Scientist: The target is a helix-turn-helix transcriptional regulator from Paenibacillaceae.

Target sequence: MLGHVLIPENIGSTGSPDALTHAEREVLQLLAKEKTNKEIALELAISQRTVEYHLASINQKLGVKTRIGAIVKGFELGLLF

Starting binder: SLDEMFDEALKEDSGPEGRIFRDAAKAMRDEYLAEKAANPGDAKAIERKYRRMLNRLMRAYRKRMNQ

The two are predicted to dock like this:
């Protein structure tokens, strides 16, 4: 139950763009370069399952439903600079 | 046209931010073409979706680089 540290209301629940972690930003940047989940995992030295978790978190935090939506929103919010 | 908008976006090369913008536009174009090819019956809706998204991307880029 160490997950109590990750109380949903406390971590990015408001949809703030500042809620993206460093890992999530790196995933978003690689997504913008058309990397597959496998390629992202390889480049960041993490599992594909971890990449999938990051992508889901990014979508939730940015309020988007698609890969391209995440890229556009990331650019609008200055997360890709 | 949307194709012309993508062509223009892919010409951007204004340092690190221009390169990031160009890469994003390229990814968007590749996804657009793939989605259109996979869903020919939805071409109008797909074109409208990507035109809107590319306009947003271009506006955000211009705002940061060239007021």

All structures and binding effects here are computed predictions, not measurements.

In the first trial, how does D to H at position 23 alter the binder's recognition of the target?

Colleague: Predicted recognition is unchanged, so the starting design remains the current lead. In the binder's second helix, D23 only grazes target A32. Histidine rests against E34 in a target loop, while binder Y61 loses contact with target F75.

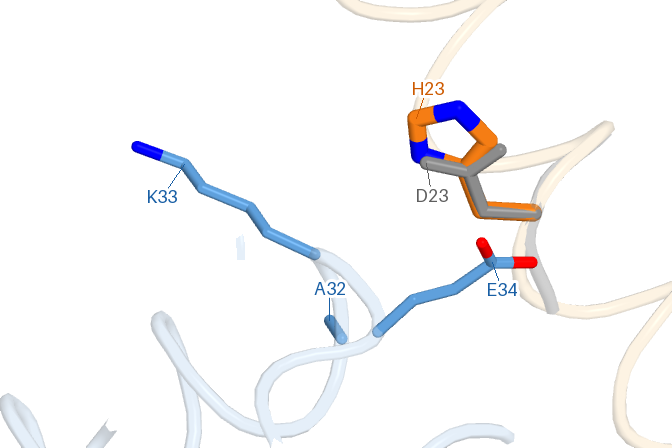
D to H at position 23 near target A32, K33 and E34, with the old side chain gray, the new one orange and target residues blue. These views use one predicted model apiece and draw its polar contacts as dashes; the text follows the consensus of the predictions, so the two can differ.

Scientist: Does L to E at position 57 undermine what the current lead does well?

Colleague: Yes, predicted binding suffers badly. L57, in the binder's third helix, lies against target F75. Glutamate yields no reliable pose, probably because burying a charge against that ring is costly.

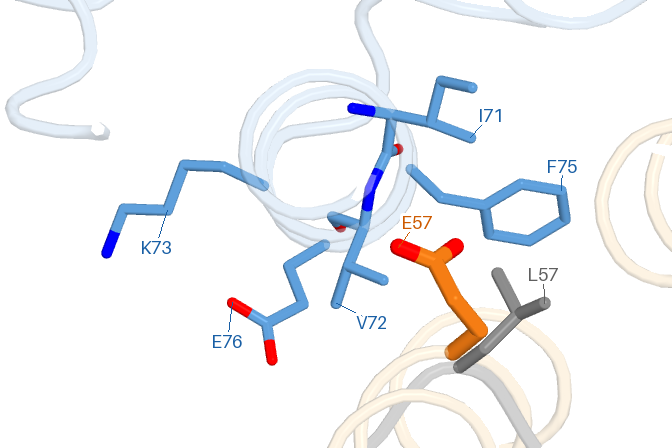
L to E at position 57, overlaid on the earlier pose near target V72 and F75.

Scientist: Does A to P at position 24 give tighter binding?

Colleague: No, predicted binding is weaker. A24, in the second helix, skims target A32 and I71. The proline variant cannot be placed confidently, perhaps because proline disrupts helical hydrogen bonding.

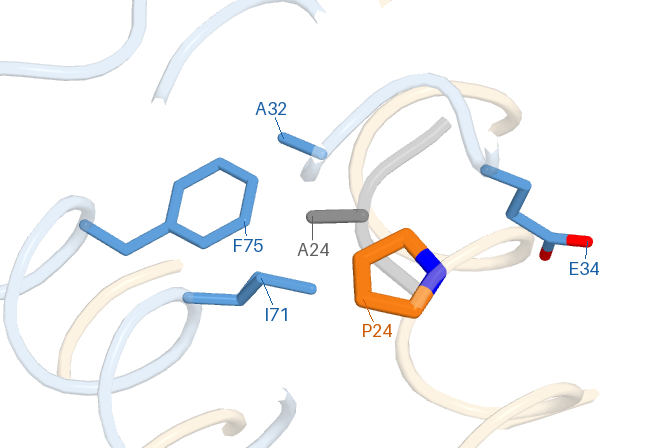
A to P at position 24, with target A32, I71 and F75.

Scientist: Do A to H at position 24 and Y to L at position 50 together weaken or strengthen binding?

Colleague: They greatly weaken predicted binding, leaving no dependable pose. Histidine may crowd the space beside target A32 and I71. Binder Y50 has no consistent target contact but could support the fold, so either mutation may be responsible.

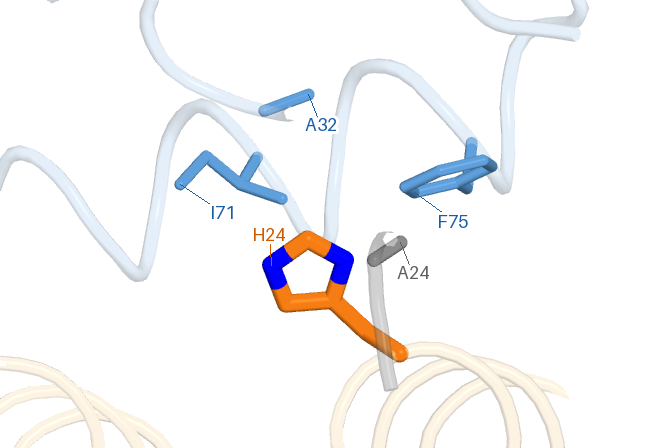
A to H at position 24, with target A32, I71 and F75.

Scientist: How does I to T at position 20 affect recognition?

Colleague: It stays about the same in the prediction. I20, in the second helix, meets target F75, L80 and F81. The smaller threonine keeps only F75, and binder Y61 loses that ring, so these lost contacts seem dispensable.

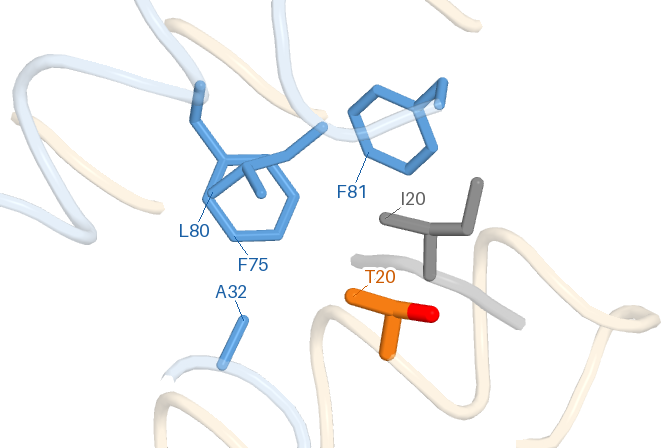
I to T at position 20, with target F75, L80 and F81.

Scientist: Does R to E at position 56 undermine the current lead?

Colleague: Yes, severely, as modelled. R56, in the third helix, lies against target V72 and forms a salt bridge with E76, despite the positive K73 nearby. Glutamate gives no trustworthy pose, plausibly because it turns attraction to E76 into repulsion.

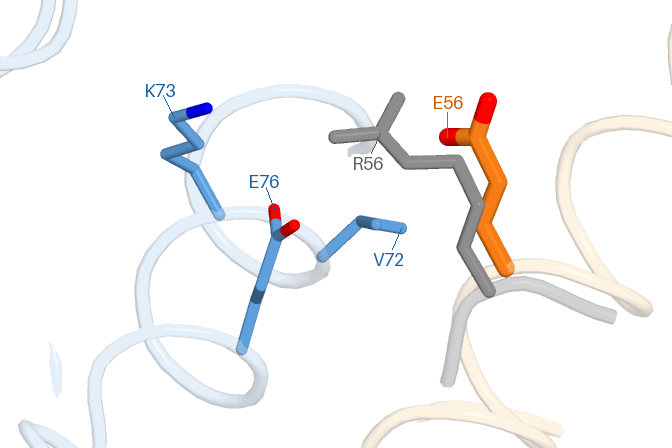
R to E at position 56, with target V72, K73 and E76.

Scientist: Does the variant with A to I at position 27 bind more tightly?

Colleague: Yes, it is predicted to, and it becomes the current lead. Alanine, in the second helix, hardly reaches target E34, I68 and I71. Isoleucine nestles against these and A32, apparently filling a mostly hydrophobic hollow.

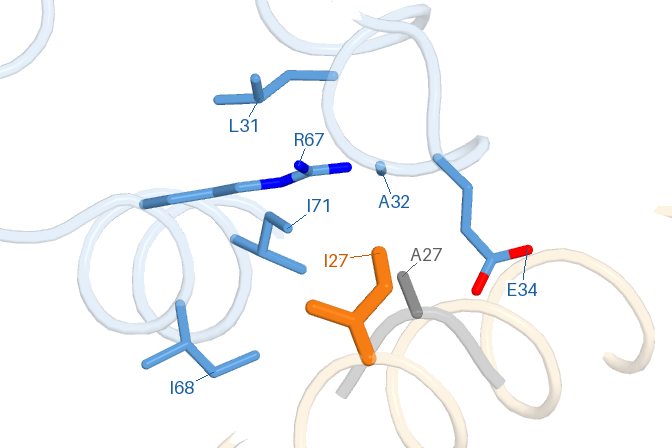
A to I at position 27, with target A32, E34, I68 and I71.

Scientist: Does A to W at position 60 weaken or strengthen binding?

Colleague: It sharply weakens predicted binding. A60, in the third helix, sits against target F75 and E76. Tryptophan leaves the pose uncertain, probably because its rings cannot fit there.

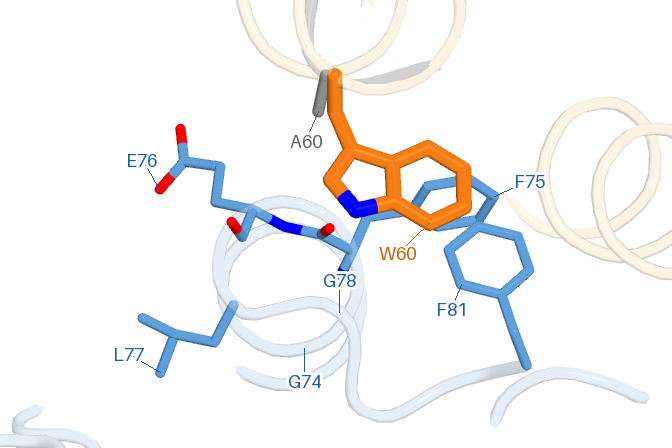
A to W at position 60, overlaid on the earlier pose near target F75 and E76.

Scientist: With I27 in place, how does I to T at position 20 alter recognition?

Colleague: Predicted recognition is again unchanged, and I20 stays. Both side chains touch only target F75 here, and threonine's methyl group may be enough for that.

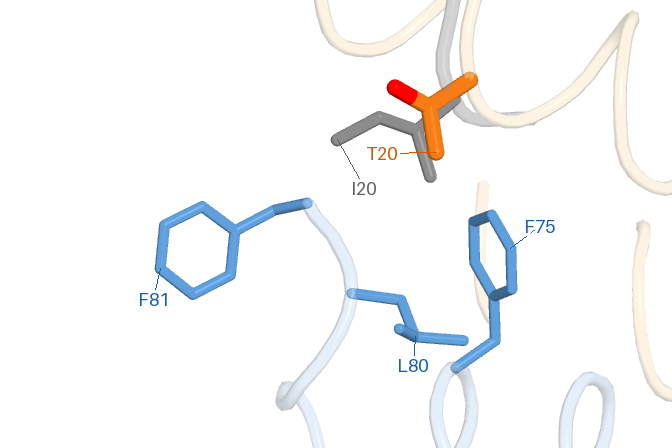
I to T at position 20, with target F75, L80 and F81.

Scientist: Does A to V at position 60 undermine the current lead?

Colleague: Yes, the predicted loss is large. Valine touches target F75 and E76 just as alanine does, so the contacts don't explain it. Taken with tryptophan, it suggests there is little room beyond a methyl group.

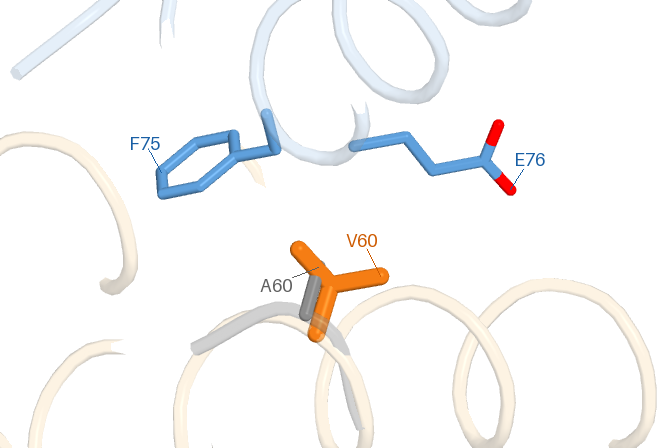
A to V at position 60, with target F75 and E76.

Scientist: Do I to F at position 20 and I to A at position 27 together tighten binding?

Colleague: No, predicted binding is much weaker. F20 reaches beyond target F75 to A32, L80 and F81. Binder P16 gains F81, and binder R64 hydrogen-bonds to the backbone of L80 and F81. But A27 merely brushes target I68, and binder F21 leaves F75. Emptying the hollow probably hurts, though phenylalanine's own effect isn't isolated.

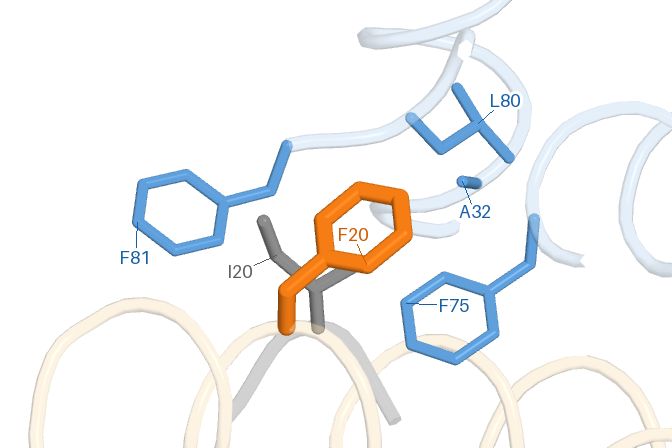
I to F at position 20, with target A32, F75, L80 and F81.

Scientist: Does Y to L at position 61 weaken or strengthen binding?

Colleague: Neither; predicted binding is steady, and Y61 stays. This third-helix residue trades target F75 for F81, while binder R56 settles against target E76 and binder F21 loses F75. An aromatic ring seems optional at 61.

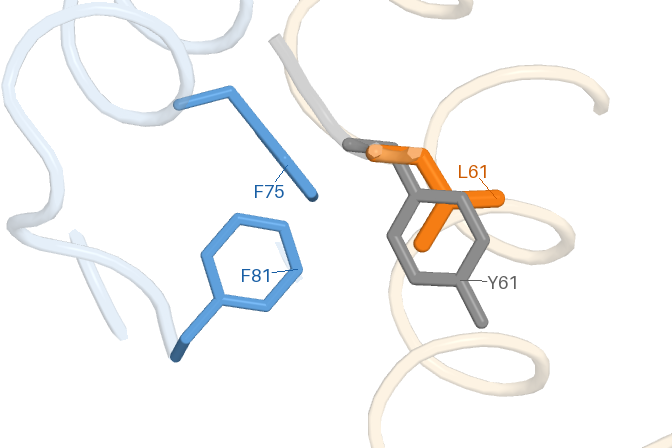
Y to L at position 61, with target F75 and F81.

Scientist: How do A to W at position 24 and Y to V at position 61 alter recognition?

Colleague: Predicted recognition worsens. Where alanine made only light contact, W24 presses against target A32, I68 and I71 and hydrogen-bonds to the A32 backbone. V61 keeps target F75, and binder L57 gains V72. However, binder F21 loses F75, and binder K26 loses its salt bridge to target E34. Tryptophan may shift the helix, but valine could also contribute.

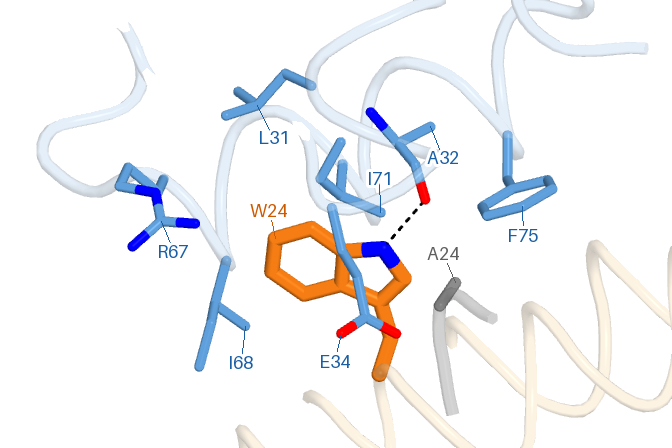
A to W at position 24, with target A32, I68, I71 and F75.

Scientist: Does K to R at position 26 undermine the current lead?

Colleague: No, it keeps pace in the prediction, and K26 stays. Either positive side chain reaches from the second helix to form a salt bridge with target E34.

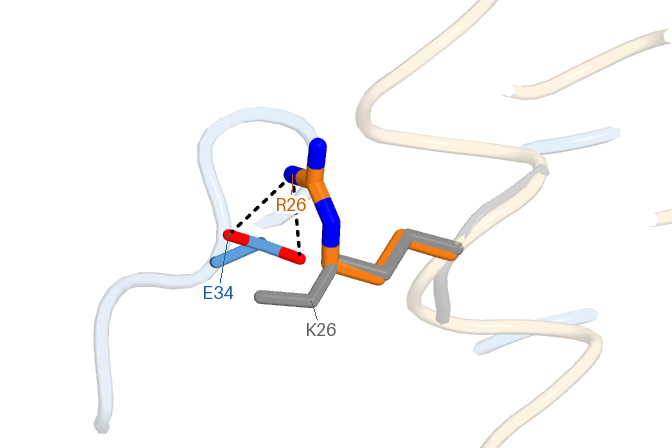
K to R at position 26, with target E34.

Scientist: Does D to S at position 23 make binding tighter?

Colleague: Yes, predicted binding is tighter, making this the current lead. Aspartate skims target A32 and K33, whereas serine tucks against E34. Removing a negative charge beside E34 probably helps, and since histidine brought no gain earlier, small size may matter too.

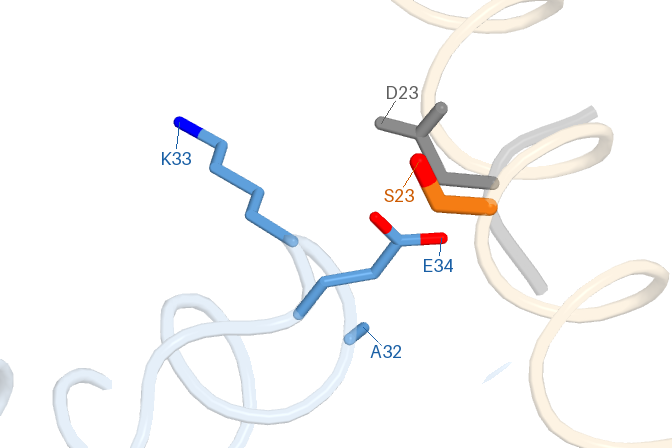
D to S at position 23, with target A32, K33 and E34.

Scientist: Does L to F at position 57 weaken or strengthen binding?

Colleague: It weakens predicted binding greatly. Phenylalanine keeps target F75 and adds V72, and binder Y61 and R64 gain F75. But binder A24 and A60 lose F75, M53 loses V72, and R56 moves near the like-charged target K73. The larger ring seems to disturb its neighbours' fit.

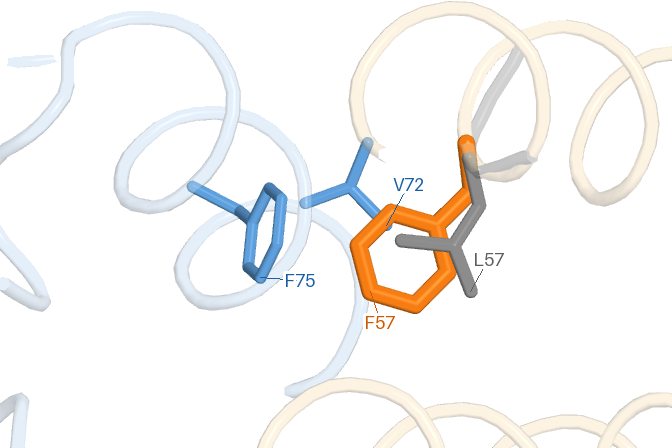
L to F at position 57, with the old binder overlaid on the new pose near target V72 and F75.

Scientist: How does S to E at position 23 change recognition?

Colleague: It worsens in the prediction. Serine's close contact with target E34 gives way to glancing ones with A32, K33 and E34. Binder K26 and I27 gain contact with E34 and I71 respectively, but binder D30 also approaches E34. Negative charges crowding that glutamate are the likely problem.

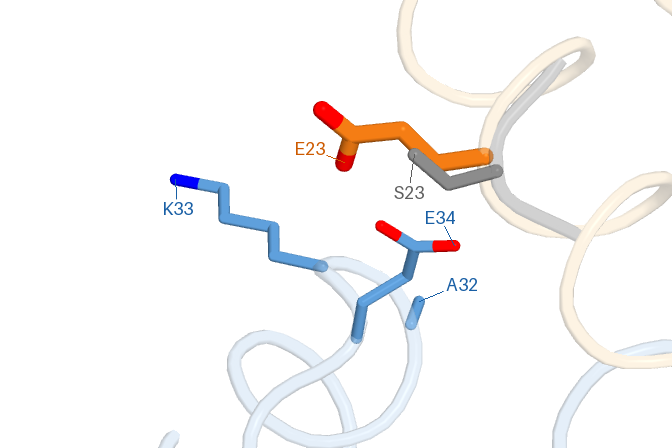
S to E at position 23, with target A32, K33 and E34.

Scientist: Do S to T at position 23 and L to N at position 57 undermine the current lead?

Colleague: Yes, predicted binding falls steeply, with no credible pose. Serine lay against target E34 and leucine against F75. Given glutamate's result at 57, I suspect the polar asparagine, but the mutations aren't separated.

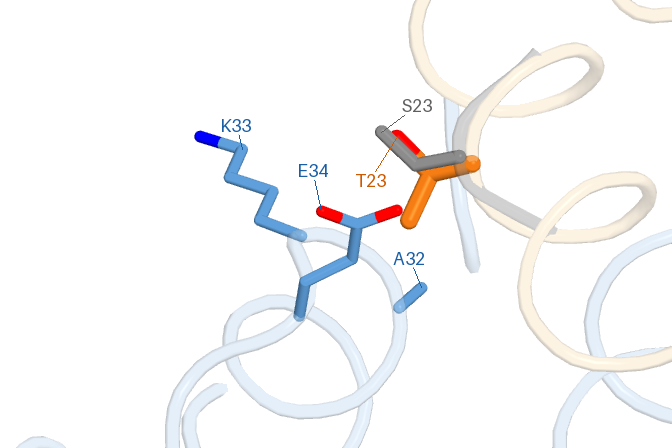
S to T at position 23, overlaid on the earlier pose near target A32, K33 and E34.

Scientist: Does the variant with K to R at position 26 and M to L at position 53 bind more tightly?

Colleague: Yes, predicted binding is tighter, and it becomes the current lead. K26 only brushed target E34 in the previous lead; R26 lies along it and forms a salt bridge, while binder S23 gains a hydrogen bond to it. In the third helix, leucine touches target I68 and V72 more lightly than methionine did. Arginine alone made no difference before S23 arrived, so neither mutation can claim the credit.

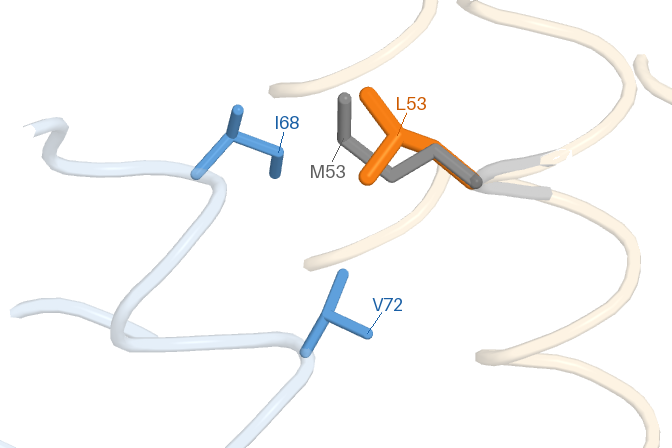
M to L at position 53, with target I68 and V72.

Scientist: Which design is best overall?

Colleague: That last one, predicted to bind far better than the start, with a confidently modelled interface. It carries S23, R26, I27 and L53.

Final binder: SLDEMFDEALKEDSGPEGRIFRSAARIMRDEYLAEKAANPGDAKAIERKYRRLLNRLMRAYRKRMNQ

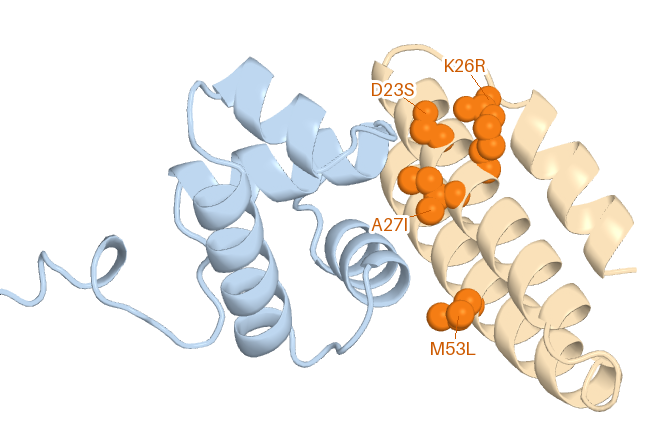
The final complex, with the target pale blue, the binder pale orange and side chains that differ from the start as orange spheres.

Scientist: What does this target want from a binder?

Colleague: The predictions favor a closely fitted hydrophobic face with polar partners at its edges. Target F75 is central, surrounded by binder I20, F21, A24, L57 and A60. Leucine suits 57 and alanine suits 60, and no variant replacing A24 does as well. Isoleucine at 27 fills the space by target A32 and I68, with binder M28 also against I68. Binder E17, Y61 and R64 cover target F81, and positions 20 and 61 tolerate some smaller side chains.

At the edges, the predictions favor a small, uncharged serine at 23 and a positive residue at 26 for target E34, and arginine at 56 for target E76. They disfavor negative charge at 23 or 56, polar or bulkier residues at 57, larger side chains at 60 and proline at 24, and extra contacts bring no predicted benefit when the surrounding fit is lost.